Researcher: The binder covers a patch of strands and a short helical stretch on a bacterial DUF4387 domain-containing protein.

The target sequence is: MMEYNLRDICSVIRSKNSGPYELTFDVIFKDFDMYNKVKAARAINEKAFAELFNIPMSDIMALVYFDPAKAVKITIIRPIPSGALGETDVYGAQQHSPLMGYTFNM

The starting design, a 68-residue minibinder, is: MTERDRRFVEFLREDAEKNPEAFRRLEAIYENGGTQEEFVFVAIELLMDGDIPQEDLPEEVYEVLGAR

This is the structural model for those sequences.
Amino acid sequence: MMEYNLRDICSVIRSKNSGPYELTFDVIFKDFDMYNKVKAARAINEKAFAELFNIPMSDIMALVYFDPAKAVKITIIRPIPSGALGETDVYGAQQHSPLMGYTFNM
Amino acid sequence: MTERDRRFVEFLREDAEKNPEAFRRLEAIYENGGTQEEFVFVAIELLMDGDIPQEDLPEEVYEVLGAR
């Protein structure tokens, strides 16, 4: 069992709006060997994601391991719609910050 | 551009509306004689922005991306 930092094993961690009320996160791994280990361990899962982002699990619309891209794609309900008054990140590109600090053991 | 890569581009055409810039970049790679590495990078971007379930992807997609 070893501790891993998500940011160290991924080539891309990003977020984007996927609709006015939806925010999507792309977590793309550097290589397939690490991706397959993370997938087998389910190290990125609904419970861990919800705790990390401090949201209820019911806000997670989808969490999918997408093998062709060695990626995990997570879609959540966005509490503040894209473009709404008070929104400072119109494209949703800055919402992935909690993932940059995610650590796990496997 | 190989016929396999052409089929890949045609398969992704339906999803290009969600990321038209990435789709145009993919097409331009083959028009401008780009590398397979460039193609794979853009293809991954398109797949991540699309809604195609991985069950629906043809085997050519997995081969192009080195997933199998």

How do they meet?

Modeller: Every structure and change in binding here is a computed prediction, with nothing measured. The binder's third helix lays Leu47 and Met48 against target Phe66, and its Asp49 pairs with target Lys16. In the next loop, binder Gln54 hydrogen-bonds to the target backbone, while the fourth helix rests on target Pro68.

Researcher: What does Glu45 to Arg, in the third helix, do?

Modeller: Predicted affinity is lower, and the replacement is dropped. Glu45 grazes target Arg14, whereas the variant cannot be placed reliably. Bringing one positive charge toward another probably causes repulsion.

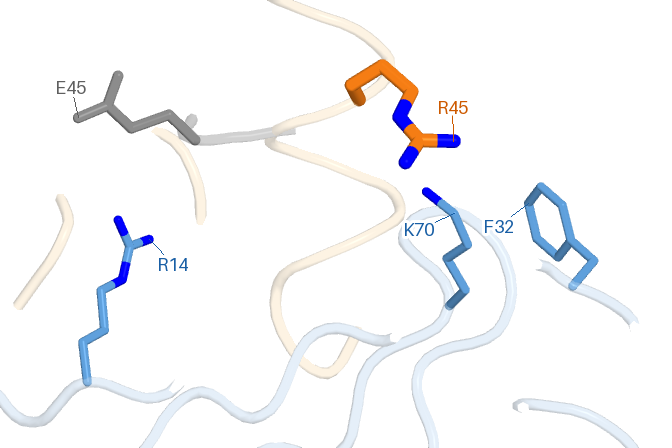
Glu45 to Arg, overlaid on the earlier pose near target Arg14, with the old side chain gray, the new orange and target residues blue. These views use one predicted model apiece and draw its polar contacts as dashes; a bond that most other predictions lack is treated as absent in the text.

Researcher: And Met48 to Ala with Leu57 to Val?

Modeller: This pair has lower predicted affinity, with an uncertain pose. Met48 reaches across target Asp26, Phe66, Ala69, Ala71 and Lys73, while loop residue Leu57 covers target Phe66 and Pro68. Shortening both probably leaves gaps in the hydrophobic packing.

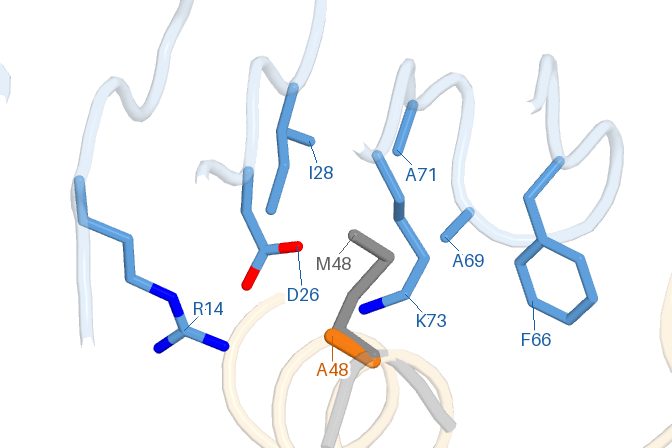
Met48 to Ala among target Asp26, Phe66, Ala69, Ala71 and Lys73.

Researcher: What about Leu47 to Gln with Met48 to Val?

Modeller: Predicted affinity comes out lower, and no dependable pose emerges. Glutamine puts a polar group where leucine meets target Phe66, and valine lacks methionine's flexible reach. Either could be responsible.

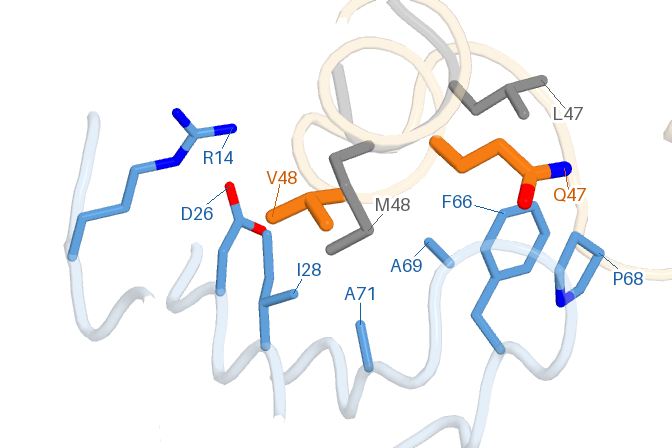
Leu47 to Gln and Met48 to Val, overlaid on the earlier pose near target Phe66 and Ala69.

Researcher: How does the binder fare with Glu14 to Ala and Ala67 to Gly?

Modeller: Predicted affinity is higher, so this becomes the working design. Position 14, in the first helix, makes no lasting target contact either way. Near the binder's end, Ala67 rests on target Phe32, whereas glycine only brushes Phe32 and Asp67. Binder Val61 takes up contact with target Pro68 as Gln54 loses it. A more flexible tail may help, but neither replacement can be credited alone.

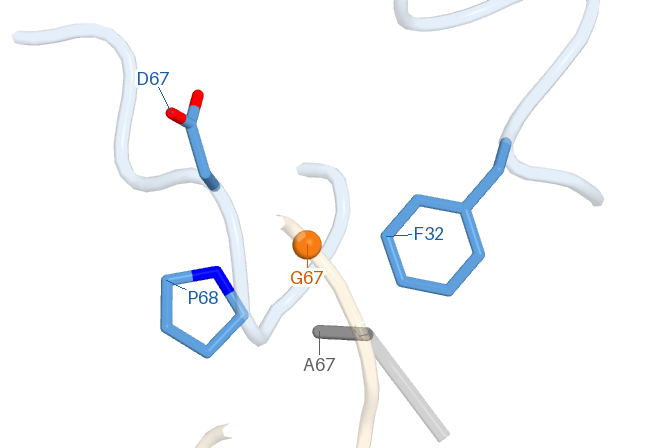
Ala67 to Gly beside target Phe32, Asp67 and Pro68.

Researcher: What follows from Leu47 to Met with Val61 to Asn?

Modeller: Much lower predicted affinity, without a trustworthy pose. Leu47 now lightly touches target Phe66, and Val61, in the fourth helix, lies against target Pro68. Methionine stays hydrophobic, but polar asparagine may suit the proline ring poorly.

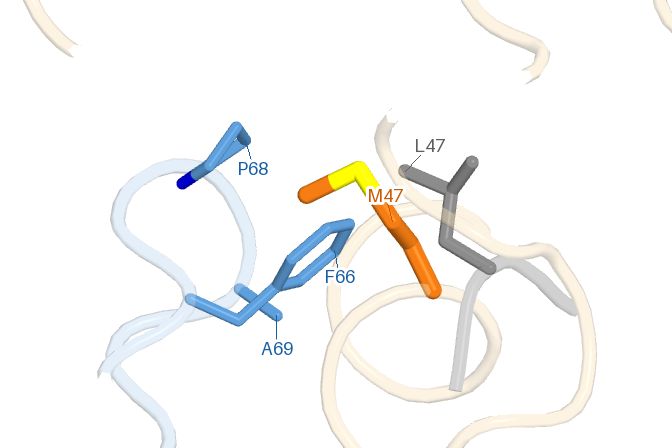
Leu47 to Met, overlaid on the earlier pose by target Phe66, Pro68 and Ala69.

Researcher: And the round with Asp49 to Asn and Gly66 to Ala?

Modeller: Predicted affinity is far lower, and the placement is doubtful. In the working design, Asp49 forms salt bridges with target Arg14 and Lys16, despite the like charge of target Asp26 nearby. Neutral asparagine cannot make these. Binder Gly66 skims target Phe32 and Pro68, and alanine might restrict that turn.

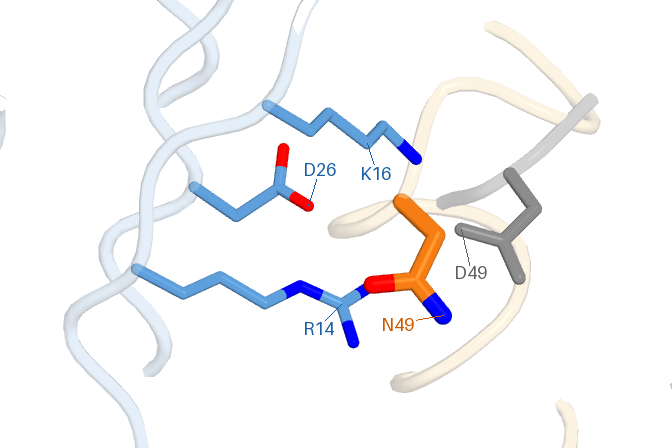
Asp49 to Asn, overlaid on the earlier pose near target Arg14, Lys16 and Asp26.

Researcher: Suppose the loop takes Gln54 to Ala and Leu57 to Ala?

Modeller: That gives much lower predicted affinity and no settled pose. Gln54 hydrogen-bonds to the backbone of target Tyr65 and Asp67, and both binder residues lean on target Phe66. Alanines offer neither the amide nor the bulk, which probably loosens the loop's hold.

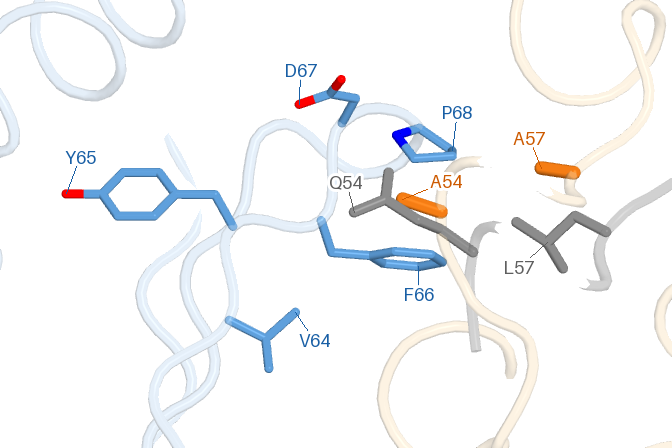
Gln54 to Ala and Leu57 to Ala opposite target Tyr65, Phe66 and Asp67.

Researcher: What about Asp49 to Trp with Gln54 to His?

Modeller: Predicted affinity is far lower here, and the complex is uncertain. Tryptophan puts a large neutral ring where aspartate pairs with target Arg14 and Lys16. Histidine can hydrogen-bond, but its ring may not match glutamine's geometry against the target backbone.

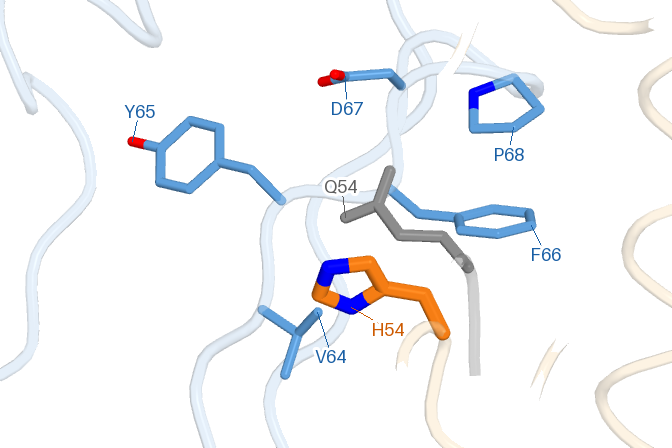
Gln54 to His near target Tyr65, Phe66 and Asp67.

Researcher: And Gln54 to Asn with Leu65 to Trp?

Modeller: The variant has much lower predicted affinity and no reliable placement. Asparagine keeps the amide but is a carbon shorter, so it may fall short of the target backbone. Tryptophan could also crowd the spot where binder Leu65 meets target Pro68.

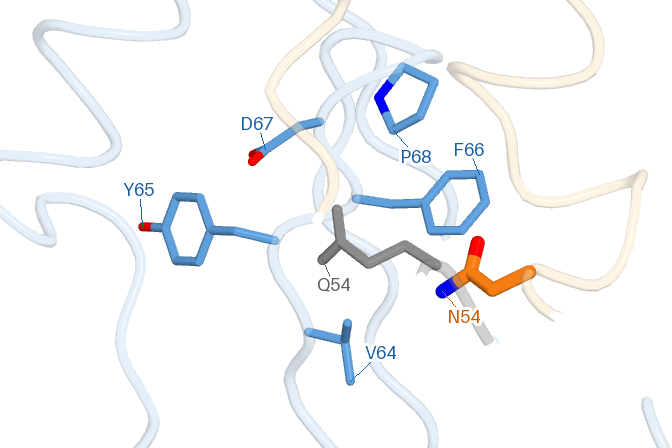
Gln54 to Asn, overlaid on the earlier pose by target Tyr65, Phe66 and Asp67.

Researcher: How do Ile44 to Leu and Leu57 to Val fare?

Modeller: Far lower in predicted affinity, with the pose in doubt. Ile44, in the third helix, sits against target Ile28 and Ala69, and Leu57 against target Phe66. Both stay hydrophobic, which suggests that branching or length matters too.

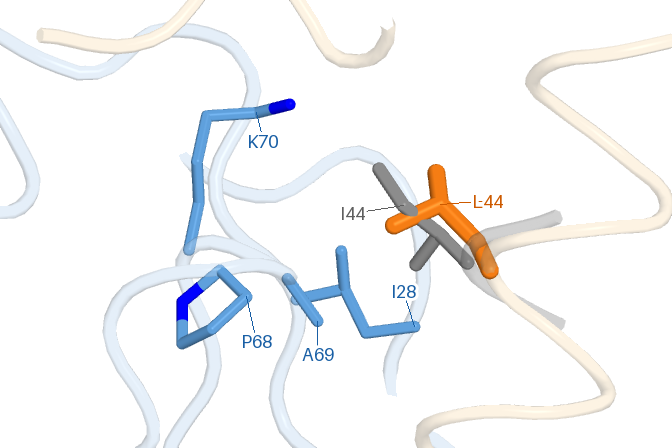
Ile44 to Leu near target Ile28 and Ala69.

Researcher: What happens with Leu46 to Val and Tyr62 to Trp?

Modeller: Predicted affinity is higher, and both enter the working design. Position 46, in the third helix, has no persistent target contact before or after. In the fourth helix, Tyr62 touches target Pro68, while the broader tryptophan also covers target Asp67. Binder Gln54 regains Pro68, Val61 loses it, and Glu45 loses a salt bridge with target Arg14. Aromatic rings suit proline, but this round cannot separate the two replacements.

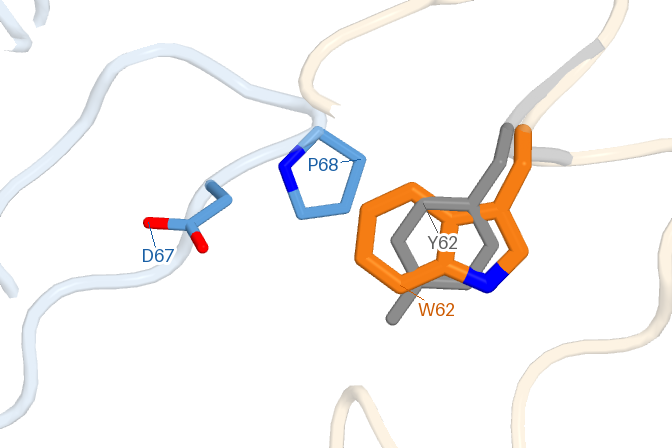
Tyr62 to Trp against target Asp67 and Pro68.

Researcher: And Asp51 to Asn with Gly67 to Gln?

Modeller: Predicted affinity is much lower, so the pair is discarded. Loop position 51 grazes target Lys73 either way. Compared with glycine's light touch, Gln67 rests on target Phe32 and Pro68 and hydrogen-bonds to the backbone of target Asp67. Those added contacts do not explain the decline; losing a negative charge near Lys73, or flexibility in the tail, might.

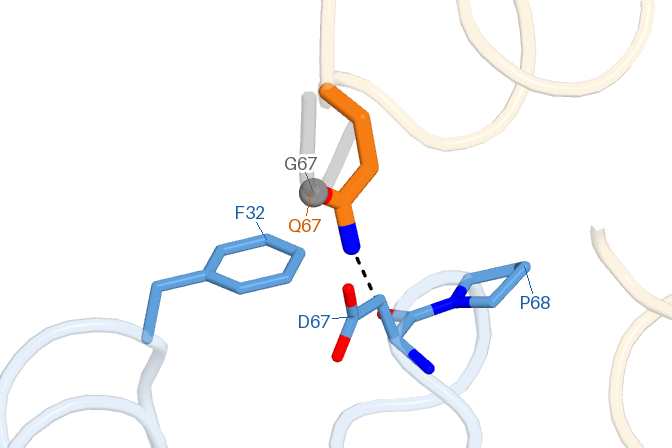
Gly67 to Gln beside target Phe32, Asp67 and Pro68.

Researcher: What about Leu57 to Met with Leu65 to Tyr?

Modeller: The pose becomes unreliable and predicted affinity is far lower. Both leucines touch target Pro68, and Leu57 also meets target Phe66. A longer chain and a bulky ring may fit this shared surface less snugly.

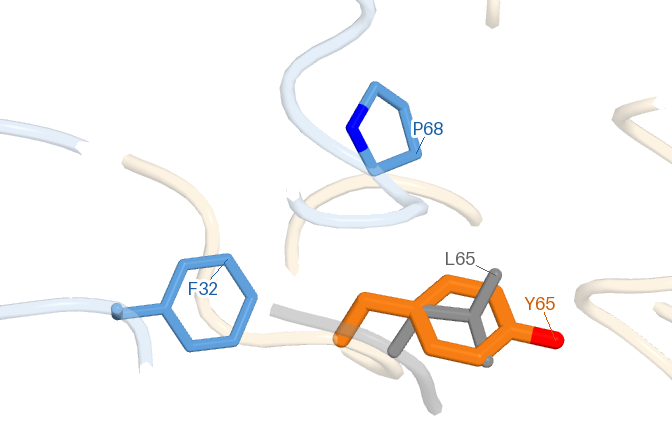
Leu65 to Tyr near target Phe32 and Pro68.

Researcher: What does Asp49 to Thr do alone?

Modeller: It leaves predicted affinity lower. Aspartate's salt bridge with target Lys16 gives way to a faint touch. Binder Glu45 picks up a salt bridge with target Arg14, but that apparently does not compensate. This points to the value of negative charge at position 49, even near target Asp26.

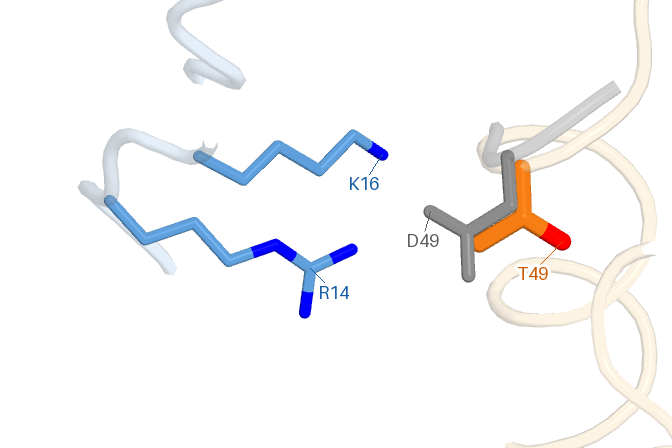
Asp49 to Thr facing target Arg14 and Lys16.

Researcher: And taking Trp62 back to Tyr?

Modeller: Predicted affinity is essentially unchanged, and the working design keeps tryptophan. Tyrosine holds target Pro68 but gives up target Asp67, while binder Val61 returns to Pro68. Either ring seems adequate, so the earlier gain may owe something to Val46.

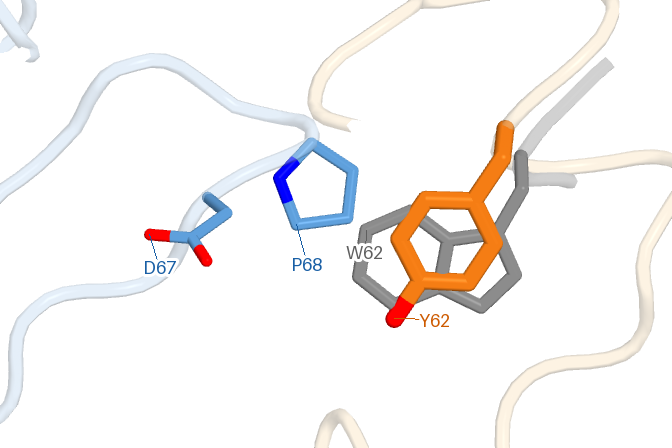
Trp62 to Tyr beside target Asp67 and Pro68.

Researcher: How about Ile52 to Glu with Gln54 to Met?

Modeller: Predicted affinity is much lower, without a credible pose. Loop residue Ile52 brushes target Phe66, so glutamate brings charge to a hydrophobic spot. Methionine roughly matches glutamine's length but cannot reproduce its hydrogen bonds to target Tyr65 and Asp67.

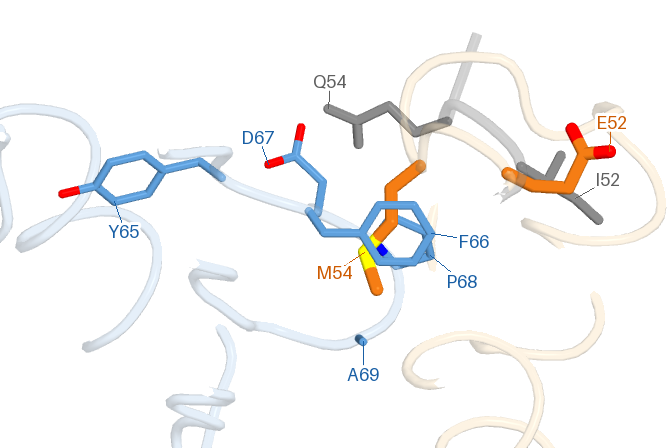
Ile52 to Glu and Gln54 to Met, overlaid on the earlier pose near target Tyr65, Phe66 and Asp67.

Researcher: And Ile44 to Tyr with Gln54 to Val?

Modeller: Together they give far lower predicted affinity and an uncertain placement. Tyrosine may be too large where Ile44 meets target Ala69, and valine has no polar group for the target backbone that Gln54 holds.

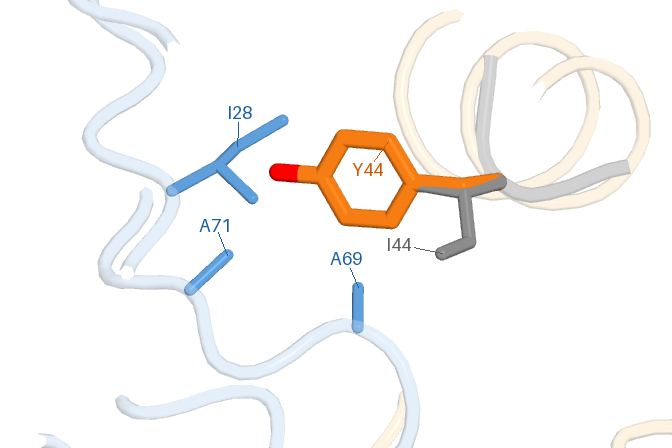
Ile44 to Tyr, overlaid on the earlier pose among target Ile28, Ala69 and Ala71.

Researcher: What comes of Leu65 to Ile?

Modeller: Much lower predicted affinity, so leucine stays. Isoleucine still rests on target Pro68, but binder Gln54 loses that contact. Binder Met48 leaves target Ala71 and Lys73 for Ile28, and Glu45 gains a salt bridge with target Arg14. Branching closer to the backbone may shift how the whole binder sits.

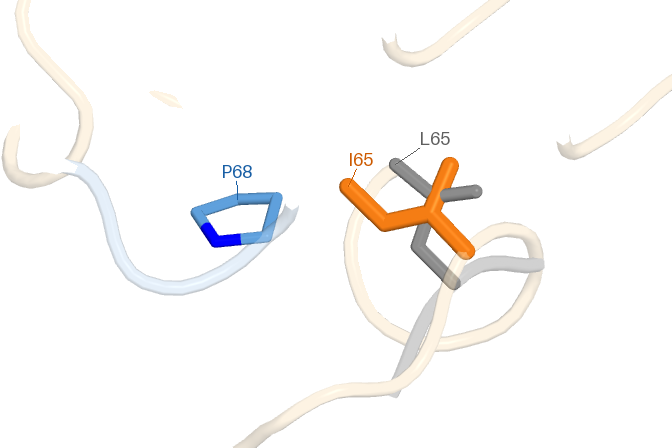
Leu65 to Ile at target Pro68, with the old binder overlaid on the new pose.

Researcher: And Arg4 to Ala, in the first helix?

Modeller: Predicted affinity is far higher, and this becomes the working design. Neither side chain keeps a contact with the target, yet binder Phe41 now meets target Val12, and Ile44 regains target Ile28. The effect seems indirect: alanine may steady the helix, or removing positive charge may ease the approach to a basic patch.

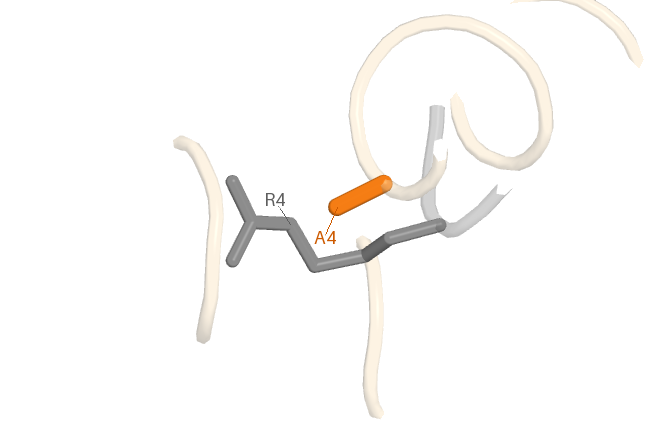
Arg4 to Ala, with no target residue close enough to draw.

Researcher: Which design is best overall?

Modeller: The one carrying Arg4 to Ala, Glu14 to Ala, Leu46 to Val, Tyr62 to Trp and Ala67 to Gly. Its predicted affinity is much higher than the starting design's, and its interface is modelled with confidence.

Its sequence is: MTEADRRFVEFLRADAEKNPEAFRRLEAIYENGGTQEEFVFVAIEVLMDGDIPQEDLPEEVWEVLGGR

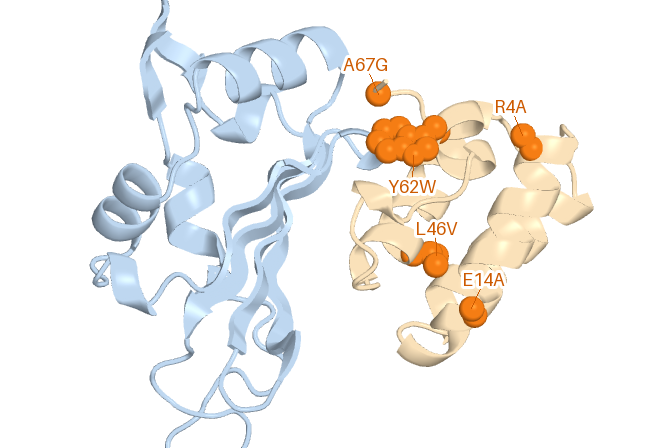
The final complex, with the target pale blue, the binder pale orange and side chains that differ from the start as orange spheres.

Researcher: What does this target want from a binder?

Modeller: The predictions favor closely fitted hydrophobic side chains with well-placed polar anchors. Binder Phe41 and Ile44 cover target Val12, Ile28 and Ala69. Met48 spans the central patch, with Leu47 and Leu57 on target Phe66, and the backbones of binder Met48 and Gly50 hydrogen-bond to target Lys73. Target Pro68 suits leucine at binder position 65 and either tryptophan or tyrosine at 62.

They also favor aspartate at binder position 49, facing target Arg14 and Lys16, and glutamine at 54 for the target backbone, although Gln54, like Met48, is only ever replaced alongside another residue. They argue against arginine at 45, a neutral residue at 49, and shortening or reshaping the hydrophobic contacts, even from Leu65 to Ile. Away from the interface, they favor alanine over arginine at position 4, so residues that never hold the target are worth varying too.